# Tuning a nanobody against a bacterial thioredoxin domain-containing protein

The target, a bacterial thioredoxin domain-containing protein: MKYLILILIPLLSFSQQDVPEEYWITDSEFEKAINSNEAFGDDNTKPVVVEFWAKFNETNCFADWDKLEDVVYYRIDIAKAPIAKKKYRVRMAPTLIVFKDGVKEVVFKAGLDLLLPADLNEIQESINEINNASKF

The starting nanobody, numbered sequentially along its chain: QVQLVESGGGLVQAGGSLRLSCVVSGSISSIFYAGWYRQAPGKQRELVAAILDDGSTLYVDSVKGRFTISKDNAKKTVYLQMNSLKPEDTADYFCNLVDEANLDEAVWGQGTQVTVSS

Co-folded model of the target and the binder:
């Protein structure tokens, strides 16, 4: 039995800037998306993280989107989302907002240096805290 | 269609001042983001100062108190006033701008050289 594929698996674990088409949402889909019905169990729902993205700063997008756990992830193009941009007062991209049952809980936004101030671990810890707080 | 033209660079002695200008060629709605960046020989391009549409600003620590970013919407121009210049400020300086009406594209100028002699 040959295990050459197992040696390559760690080398193929990359952060990805692009997301598949099914993770993109439109402005009209936004409110339905943040009210996700996907559940951990019978009486608890997953939070929803939306990345407000813009092409001008796409190289600094959240590239670890596929490594998040216990959350539903979406991306929205702020150039095509004036309603959501205005409602949530998004003034920089990338901006990640974590929602629980349609309510904004946490915001991570790029600073004036165009960089997100939080990494995968910090964002995941906020998701975990939200999930722990909703136990009841 | 939108182009940026930097000017105001040159040779200056340490302790001197320069004012860089970044003039927008073409039509923009409003400045969503503007920044001045610099690149010294053999170094990566780095942020120096930035300004948002609401007028808020950021400066890297090495220039804070010496450099001032500003904008003039009527003239479609972004400025960098550089005071108390040091030899380590020697670099190519680049303007970066994003128009509120076109968030698909950041526009870069071709740069203006600043050389600070001791």
């Amino acid at each position: 039995m040959k295990y050459l594929i197992l040696i390559l698996i760690p080398l193929l674990s990359f952060s990805q800037q692009d997301v598949p088409e099914e993770y993109w949402i439109t402005d009209s889909e936004f409110e339905k998306a943040i009210n996700s019905n996907e559940a951990f169990g019978d009486d608890n729902t997953k939070p929803v993280v939306v990345e407000f993205w813009a092409k001008f700063n796409e190289t600094n997008c959240f590239a670890d989107w596929d490594k998040l756990e216990d959350v539903v992830y979406y991306r929205i193009d702020i150039a095509k989302a004036p309603i959501a941009k205005k409602k949530y007062r998004v003034r920089m991209a990338p901006t990640l907002i974590v929602f629980k049952d349609g309510v904004k809980e946490v915001v991570f936004k790029a600073g004036l240096d165009l960089l997100l101030p939080a990494d995968l671990n910090e964002i995941q810890e906020s998701i975990n805290e939200i999930n722990n707080a909703s136990k009841f | 269609q939108v182009q940026l033209v930097e000017s105001g660079g040159g040779l200056v002695q340490a302790g001197g001042s320069l004012r860089l200008s970044c003039v927008v060629s073409g039509s923009i709605s409003s400045i969503f983001y503007a920044g001045w960046y610099r690149q010294a020989p053999g170094k990566q391009r780095e942020l120096v100062a930035a300004i948002l549409d609401d007028g808020s600003t950021l400066y890297v620590d090495s220039v804070k108190g010496r450099f001032t970013i500003s904008k003039d919407n009527a003239k479609k121009t972004v400025y960098l006033q550089m005071n108390s210049l040091k030899p380590e400020d020697t670099a190519d300086y680049f303007c970066n701008l994003v128009d509120e009406a076109n968030l698909d594209e950041a526009v870069w100028g071709q740069g203006t050289q600043v050389t600070v002699s001791s």

All structures and binding effects here were computed, and would need experiments to confirm them.

## 1. L103->M

Introducing L103->M into the binder lowered its predicted affinity for the target. In the binder's CDR3 loop, L103 had rested against target residues I78 and A79, while its backbone hydrogen-bonded to that of target F56. With methionine, no reliable binding pose emerged. Both side chains are hydrophobic, and the contacts did not explain the loss.

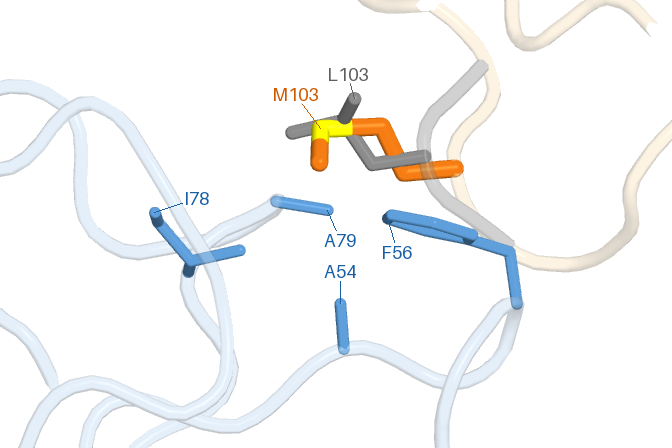
L103->M near target A54, F56, I78 and A79, with the old side chain in gray, the new one in orange and target residues in blue. Here and below, any dashes link polar atoms that lie close in one sampled model; the text follows the consensus of the predictions, so the two can differ.

## 2. L103->P

By the model's reckoning, the L103->P variant was a far weaker binder than the starting design, and its placement on the target was uncertain. Proline has no backbone NH and restricts the shape of a loop. It may have disturbed the backbone hydrogen bond to target F56, while also lacking leucine's reach toward I78 and A79.

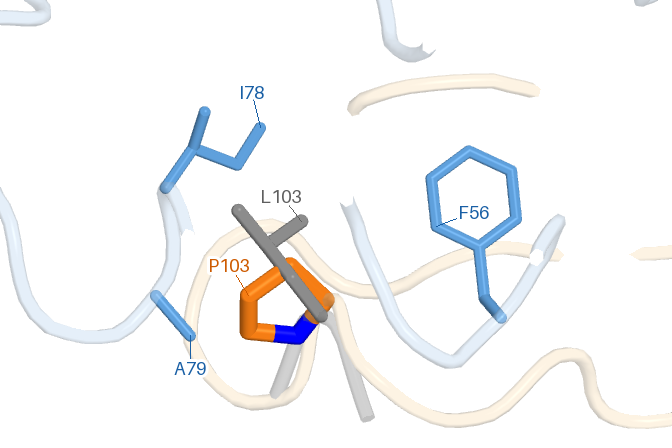
L103->P laid onto the earlier design's pose, beside target F56, I78 and A79.

## 3. V98->T

Computed binding strength for the V98->T variant was much lower than for the starting design. V98, in CDR3, had leaned on the ring of target F56, whereas the threonine variant had no dependable pose. Threonine has nearly valine's shape but trades a methyl group for a hydroxyl, which suggests that polarity was unwelcome beside that ring.

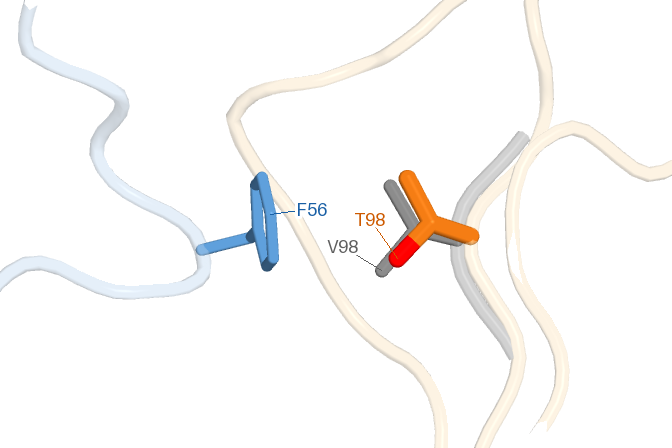
V98->T laid onto the earlier design's pose, beside target F56.

## 4. L58->Y

L58->Y was flagged for a predicted loss of affinity relative to the starting design. The binder's L58, in CDR2, had made a hydrophobic contact with target L112. The variant could not be positioned with confidence, perhaps because a larger, rigid ring with a polar tip fitted poorly where two leucines had met.

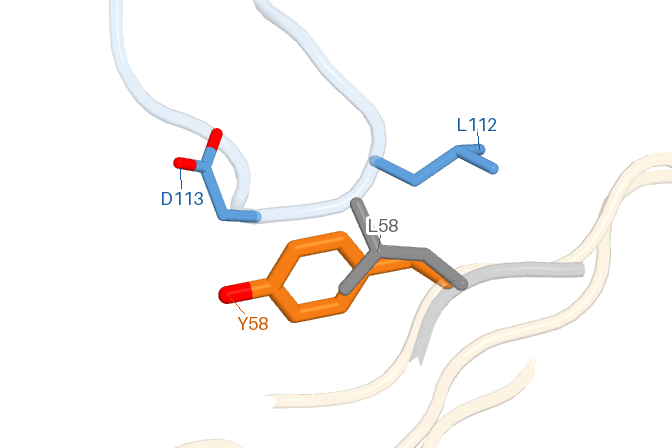
L58->Y with target L112 and D113.

## 5. Y33->R

The binding prediction for Y33->R was a large loss against the starting design. Y33, in CDR1, had hydrogen-bonded to the backbone of target L112 and lain against L114. Arginine left the binding mode unresolved. Although it can donate hydrogen bonds, its charged, flexible side chain was probably a poor replacement for a ring among leucines.

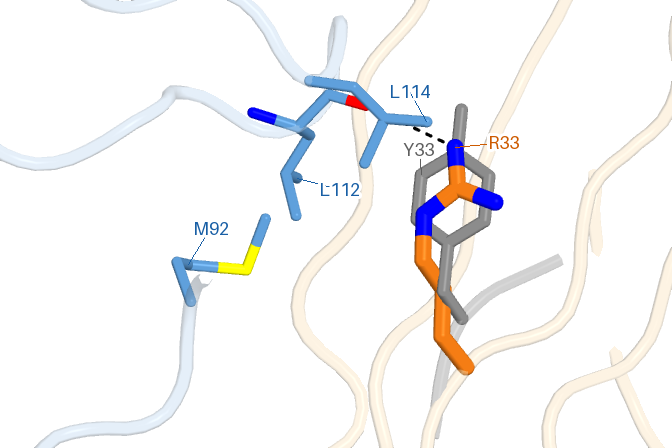
Y33->R with target M92, L112 and L114.

## 6. D53->E

Once the binder acquired D53->E, the modelled complex was more stable than with the starting design. In CDR2, D53 had only grazed target R91. Glutamate instead formed a salt bridge with target K85, and the neighbouring binder residue L52 picked up a contact with target M92.

The charge was unchanged, so the likely advantage was reach: an extra methylene could bring the carboxylate to the lysine. This variant became the best design so far, and E53 was carried forward.

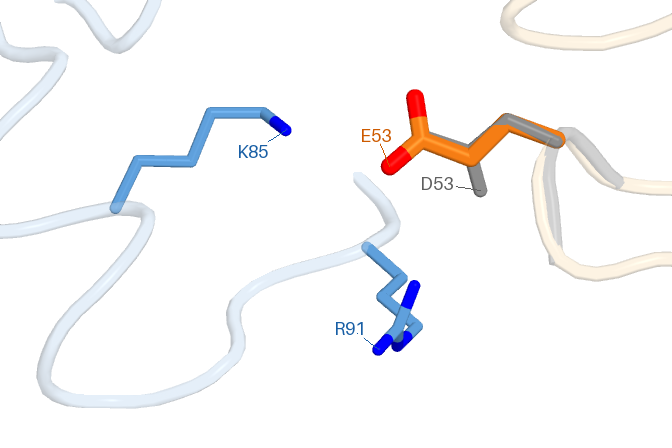
D53->E with target K85 and R91, the old binder laid onto the new pose.

## 7. D104->T

Introducing D104->T sharply lowered predicted affinity compared with the best design so far. D104, in CDR3, had sat against target K55, but the variant yielded no trustworthy pose. Although that contact was not a salt bridge, a negative charge near the lysine may have helped. Threonine's branching could also have altered the loop.

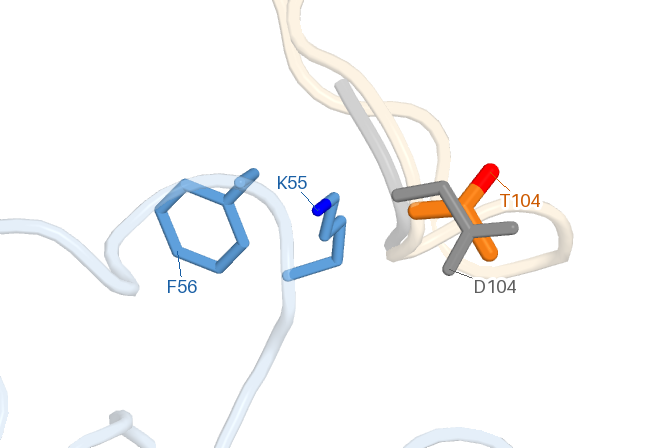
D104->T with target K55 and F56.

## 8. L52->Y

As modelled, the L52->Y variant bound far more weakly than the best design so far. L52, in CDR2, had nestled against target M92 and L112. With tyrosine there, no convincing arrangement of the complex appeared. The ring may have been too bulky for the space beside these hydrophobic side chains.

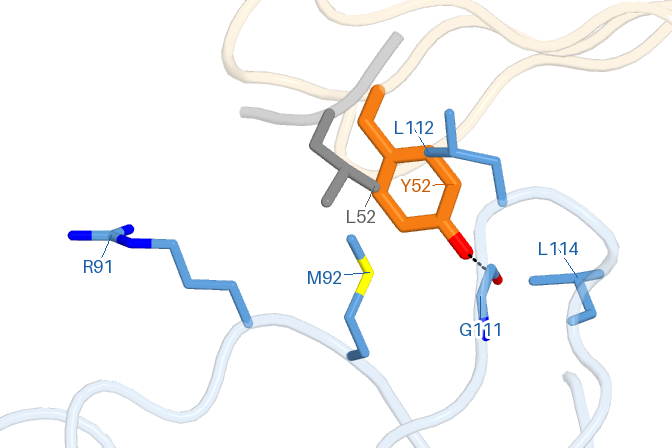
L52->Y with target R91, M92, G111, L112 and L114.

## 9. E53->Y

Predicted binding strength for the E53->Y variant was lower than for the best design so far. This CDR2 position gave up its salt bridge with target K85, and the tyrosine lay against target R91 instead. The binder's E100, in CDR3, lost its own salt bridge to K85 as well. Contact with the arginine apparently could not make up for the lost charge pairing, and E53 stayed.

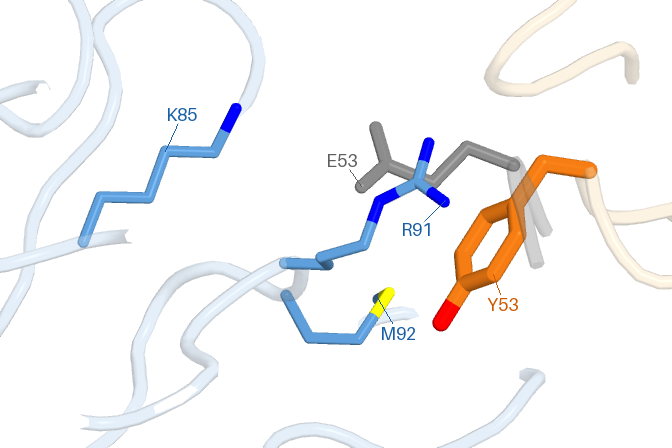
E53->Y with target K85, R91 and M92.

## 10. A106->F

A106->F registered as a predicted gain in affinity over the best design so far. The small alanine in CDR3 had scarcely reached target F56, whereas phenylalanine settled against both F56 and L114. Its large nonpolar ring plausibly covered hydrophobic surface that alanine had left open. F106 was carried forward alongside E53.

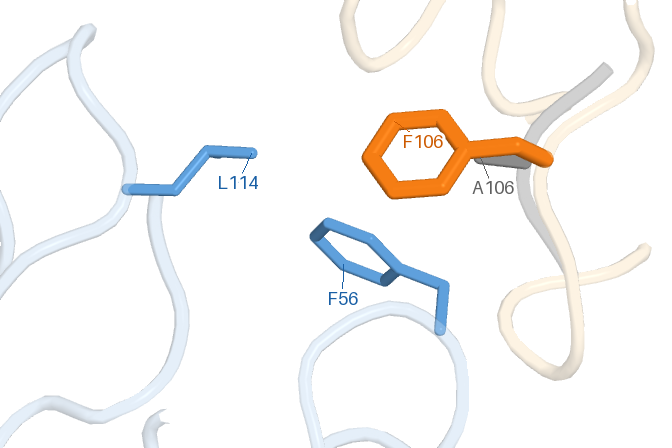
A106->F with target F56 and L114.

## 11. L103->V

The computed verdict on L103->V was a large loss of binding relative to the best design so far. Yet valine kept leucine's contacts with target I78 and A79, preserved the backbone hydrogen bond with F56, and even added a contact with A54. These contacts did not account for the drop. Valine is shorter and branches next to the backbone, so it might have fitted less snugly or strained CDR3.

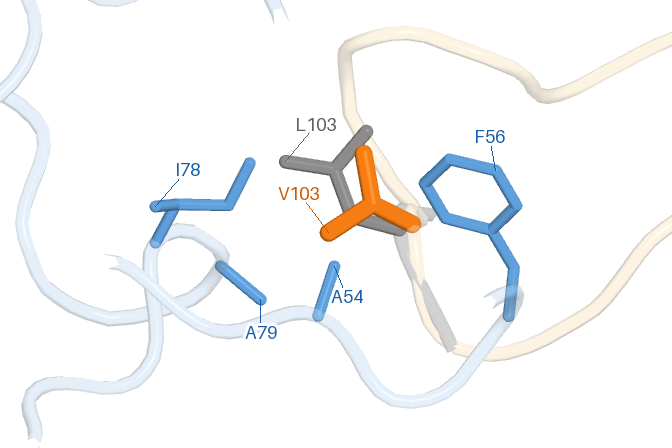
L103->V with target A54, F56, I78 and A79, the old binder laid onto the new pose.

## 12. L52->I

With L52->I in the binder, the complex was predicted to be more stable than with the best design so far. Leucine had touched target M92 and L112, while isoleucine retained only L112, so the contacts offered no clear reason for the gain. Together with the tyrosine result, this suggested that the CDR2 site suited a medium-sized aliphatic side chain and was sensitive to its shape. I52 was kept, joining E53 and F106.

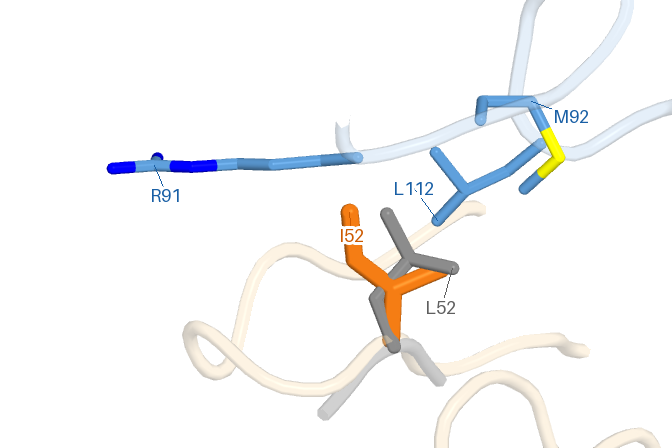
L52->I with target R91, M92 and L112.

## 13. L103->M

Introducing L103->M into the best design so far left its predicted affinity about the same. Methionine reproduced leucine's contacts with target I78 and A79 and the backbone hydrogen bond with F56. The same substitution had been unfavorable in the starting design, so its effect seemed to depend on the rest of the binder. The accumulated substitutions may together have made the interface more tolerant. L103 was retained.

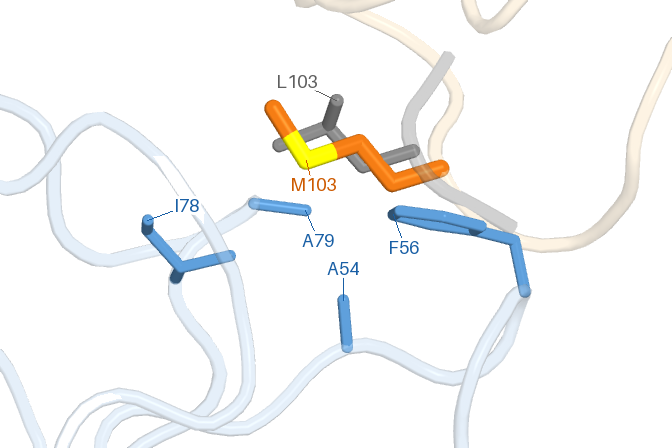
L103->M with target A54, F56, I78 and A79.

## 14. Y33->M

The model rated the Y33->M variant a much weaker binder than the best design so far. By this stage, Y33 in CDR1 still met target L114 but no longer showed its hydrogen bond to L112. The methionine variant could not be reliably placed. Since both a charged and a nonpolar flexible replacement fared badly, the flat, rigid ring may have been what mattered.

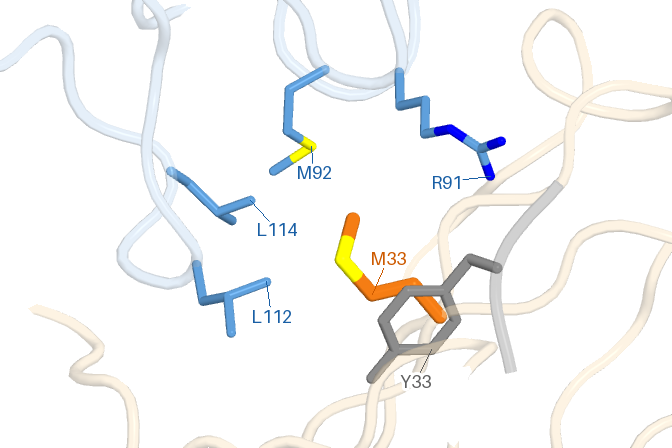
Y33->M with target R91, M92, L112 and L114.

## 15. F32->Y

Binding for the F32->Y variant was expected to be weaker than for the best design so far. F32, in CDR1, had been tucked among target F56, I78, R91 and M92. Tyrosine kept F56 and R91 and added a hydrogen bond to the R91 backbone, but lost I78 and M92. Accommodating the hydroxyl seemingly cost more in hydrophobic contact than the new bond returned.

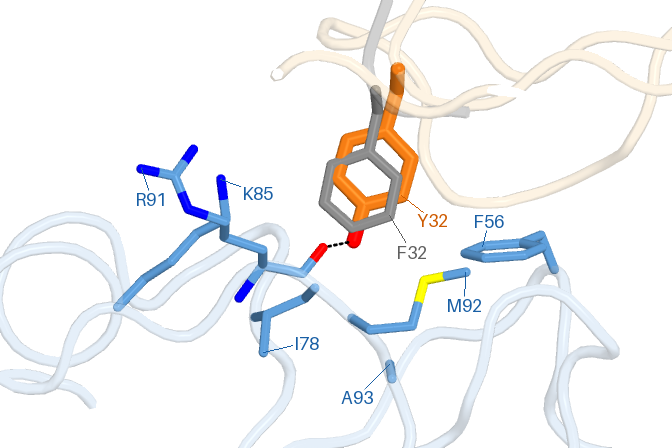
F32->Y with target F56, I78, K85, R91, M92 and A93.

## 16. F106->Y

F106->Y was flagged for a large predicted loss of affinity against the best design so far. Phenylalanine at this CDR3 position had spanned target F56 and L114, but tyrosine touched only F56. The binder's D104 also lost a backbone-to-backbone hydrogen bond that it had by then formed with target F56. The hydroxyl may have been hard to bury in this nonpolar patch, shifting both the ring and the loop. F106 stayed.

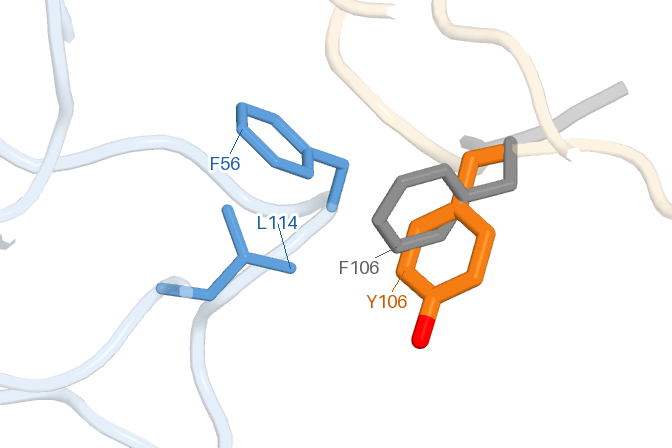
F106->Y with target F56 and L114.

## The resulting design

The best design overall carried L52->I/D53->E/A106->F. It was predicted to bind far better than the starting nanobody, and its interface was modelled with confidence.

Its sequence: QVQLVESGGGLVQAGGSLRLSCVVSGSISSIFYAGWYRQAPGKQRELVAAIIEDGSTLYVDSVKGRFTISKDNAKKTVYLQMNSLKPEDTADYFCNLVDEANLDEFVWGQGTQVTVSS

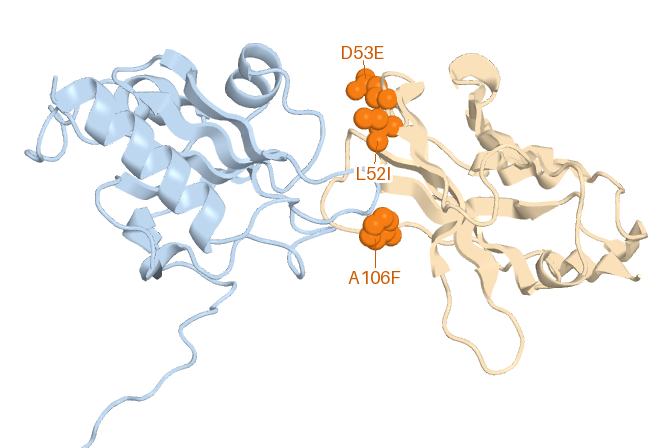
The whole final complex, with the target in pale blue, the binder in pale orange and the side chains from L52->I/D53->E/A106->F as orange spheres.

## What this target wants from a binder

The predictions favored nonpolar side chains around target F56, supplied by binder F32, V98 and F106, with F106 also reaching target L114. Binder residues 103 and 104 held the F56 backbone through their own backbones. Position 103 suited leucine against target I78 and A79, with methionine matching it only in the improved binder, and position 104 did better with aspartate than threonine beside target K55.

Around target L112 and L114, the preference was for aliphatic side chains at binder positions 52 and 58, with isoleucine best of those tried at 52, and for tyrosine at 33. Target K85 was best served by the binder's glutamates, E53 and E100. In the final model, binder D54 also formed a salt bridge with target R91, while binder L47 and A50 touched target D113 and L112, respectively. Positions 47, 50, 54 and 100 were never varied.

The predictions argued against hydroxyl-bearing replacements at binder positions 32, 98 and 106, tyrosine at 52, 53 or 58, arginine or methionine at 33, and proline or valine at 103. Overall, they favored closely fitted hydrophobic side chains on the target's nonpolar patches, with acidic ones long enough to reach its positive charges.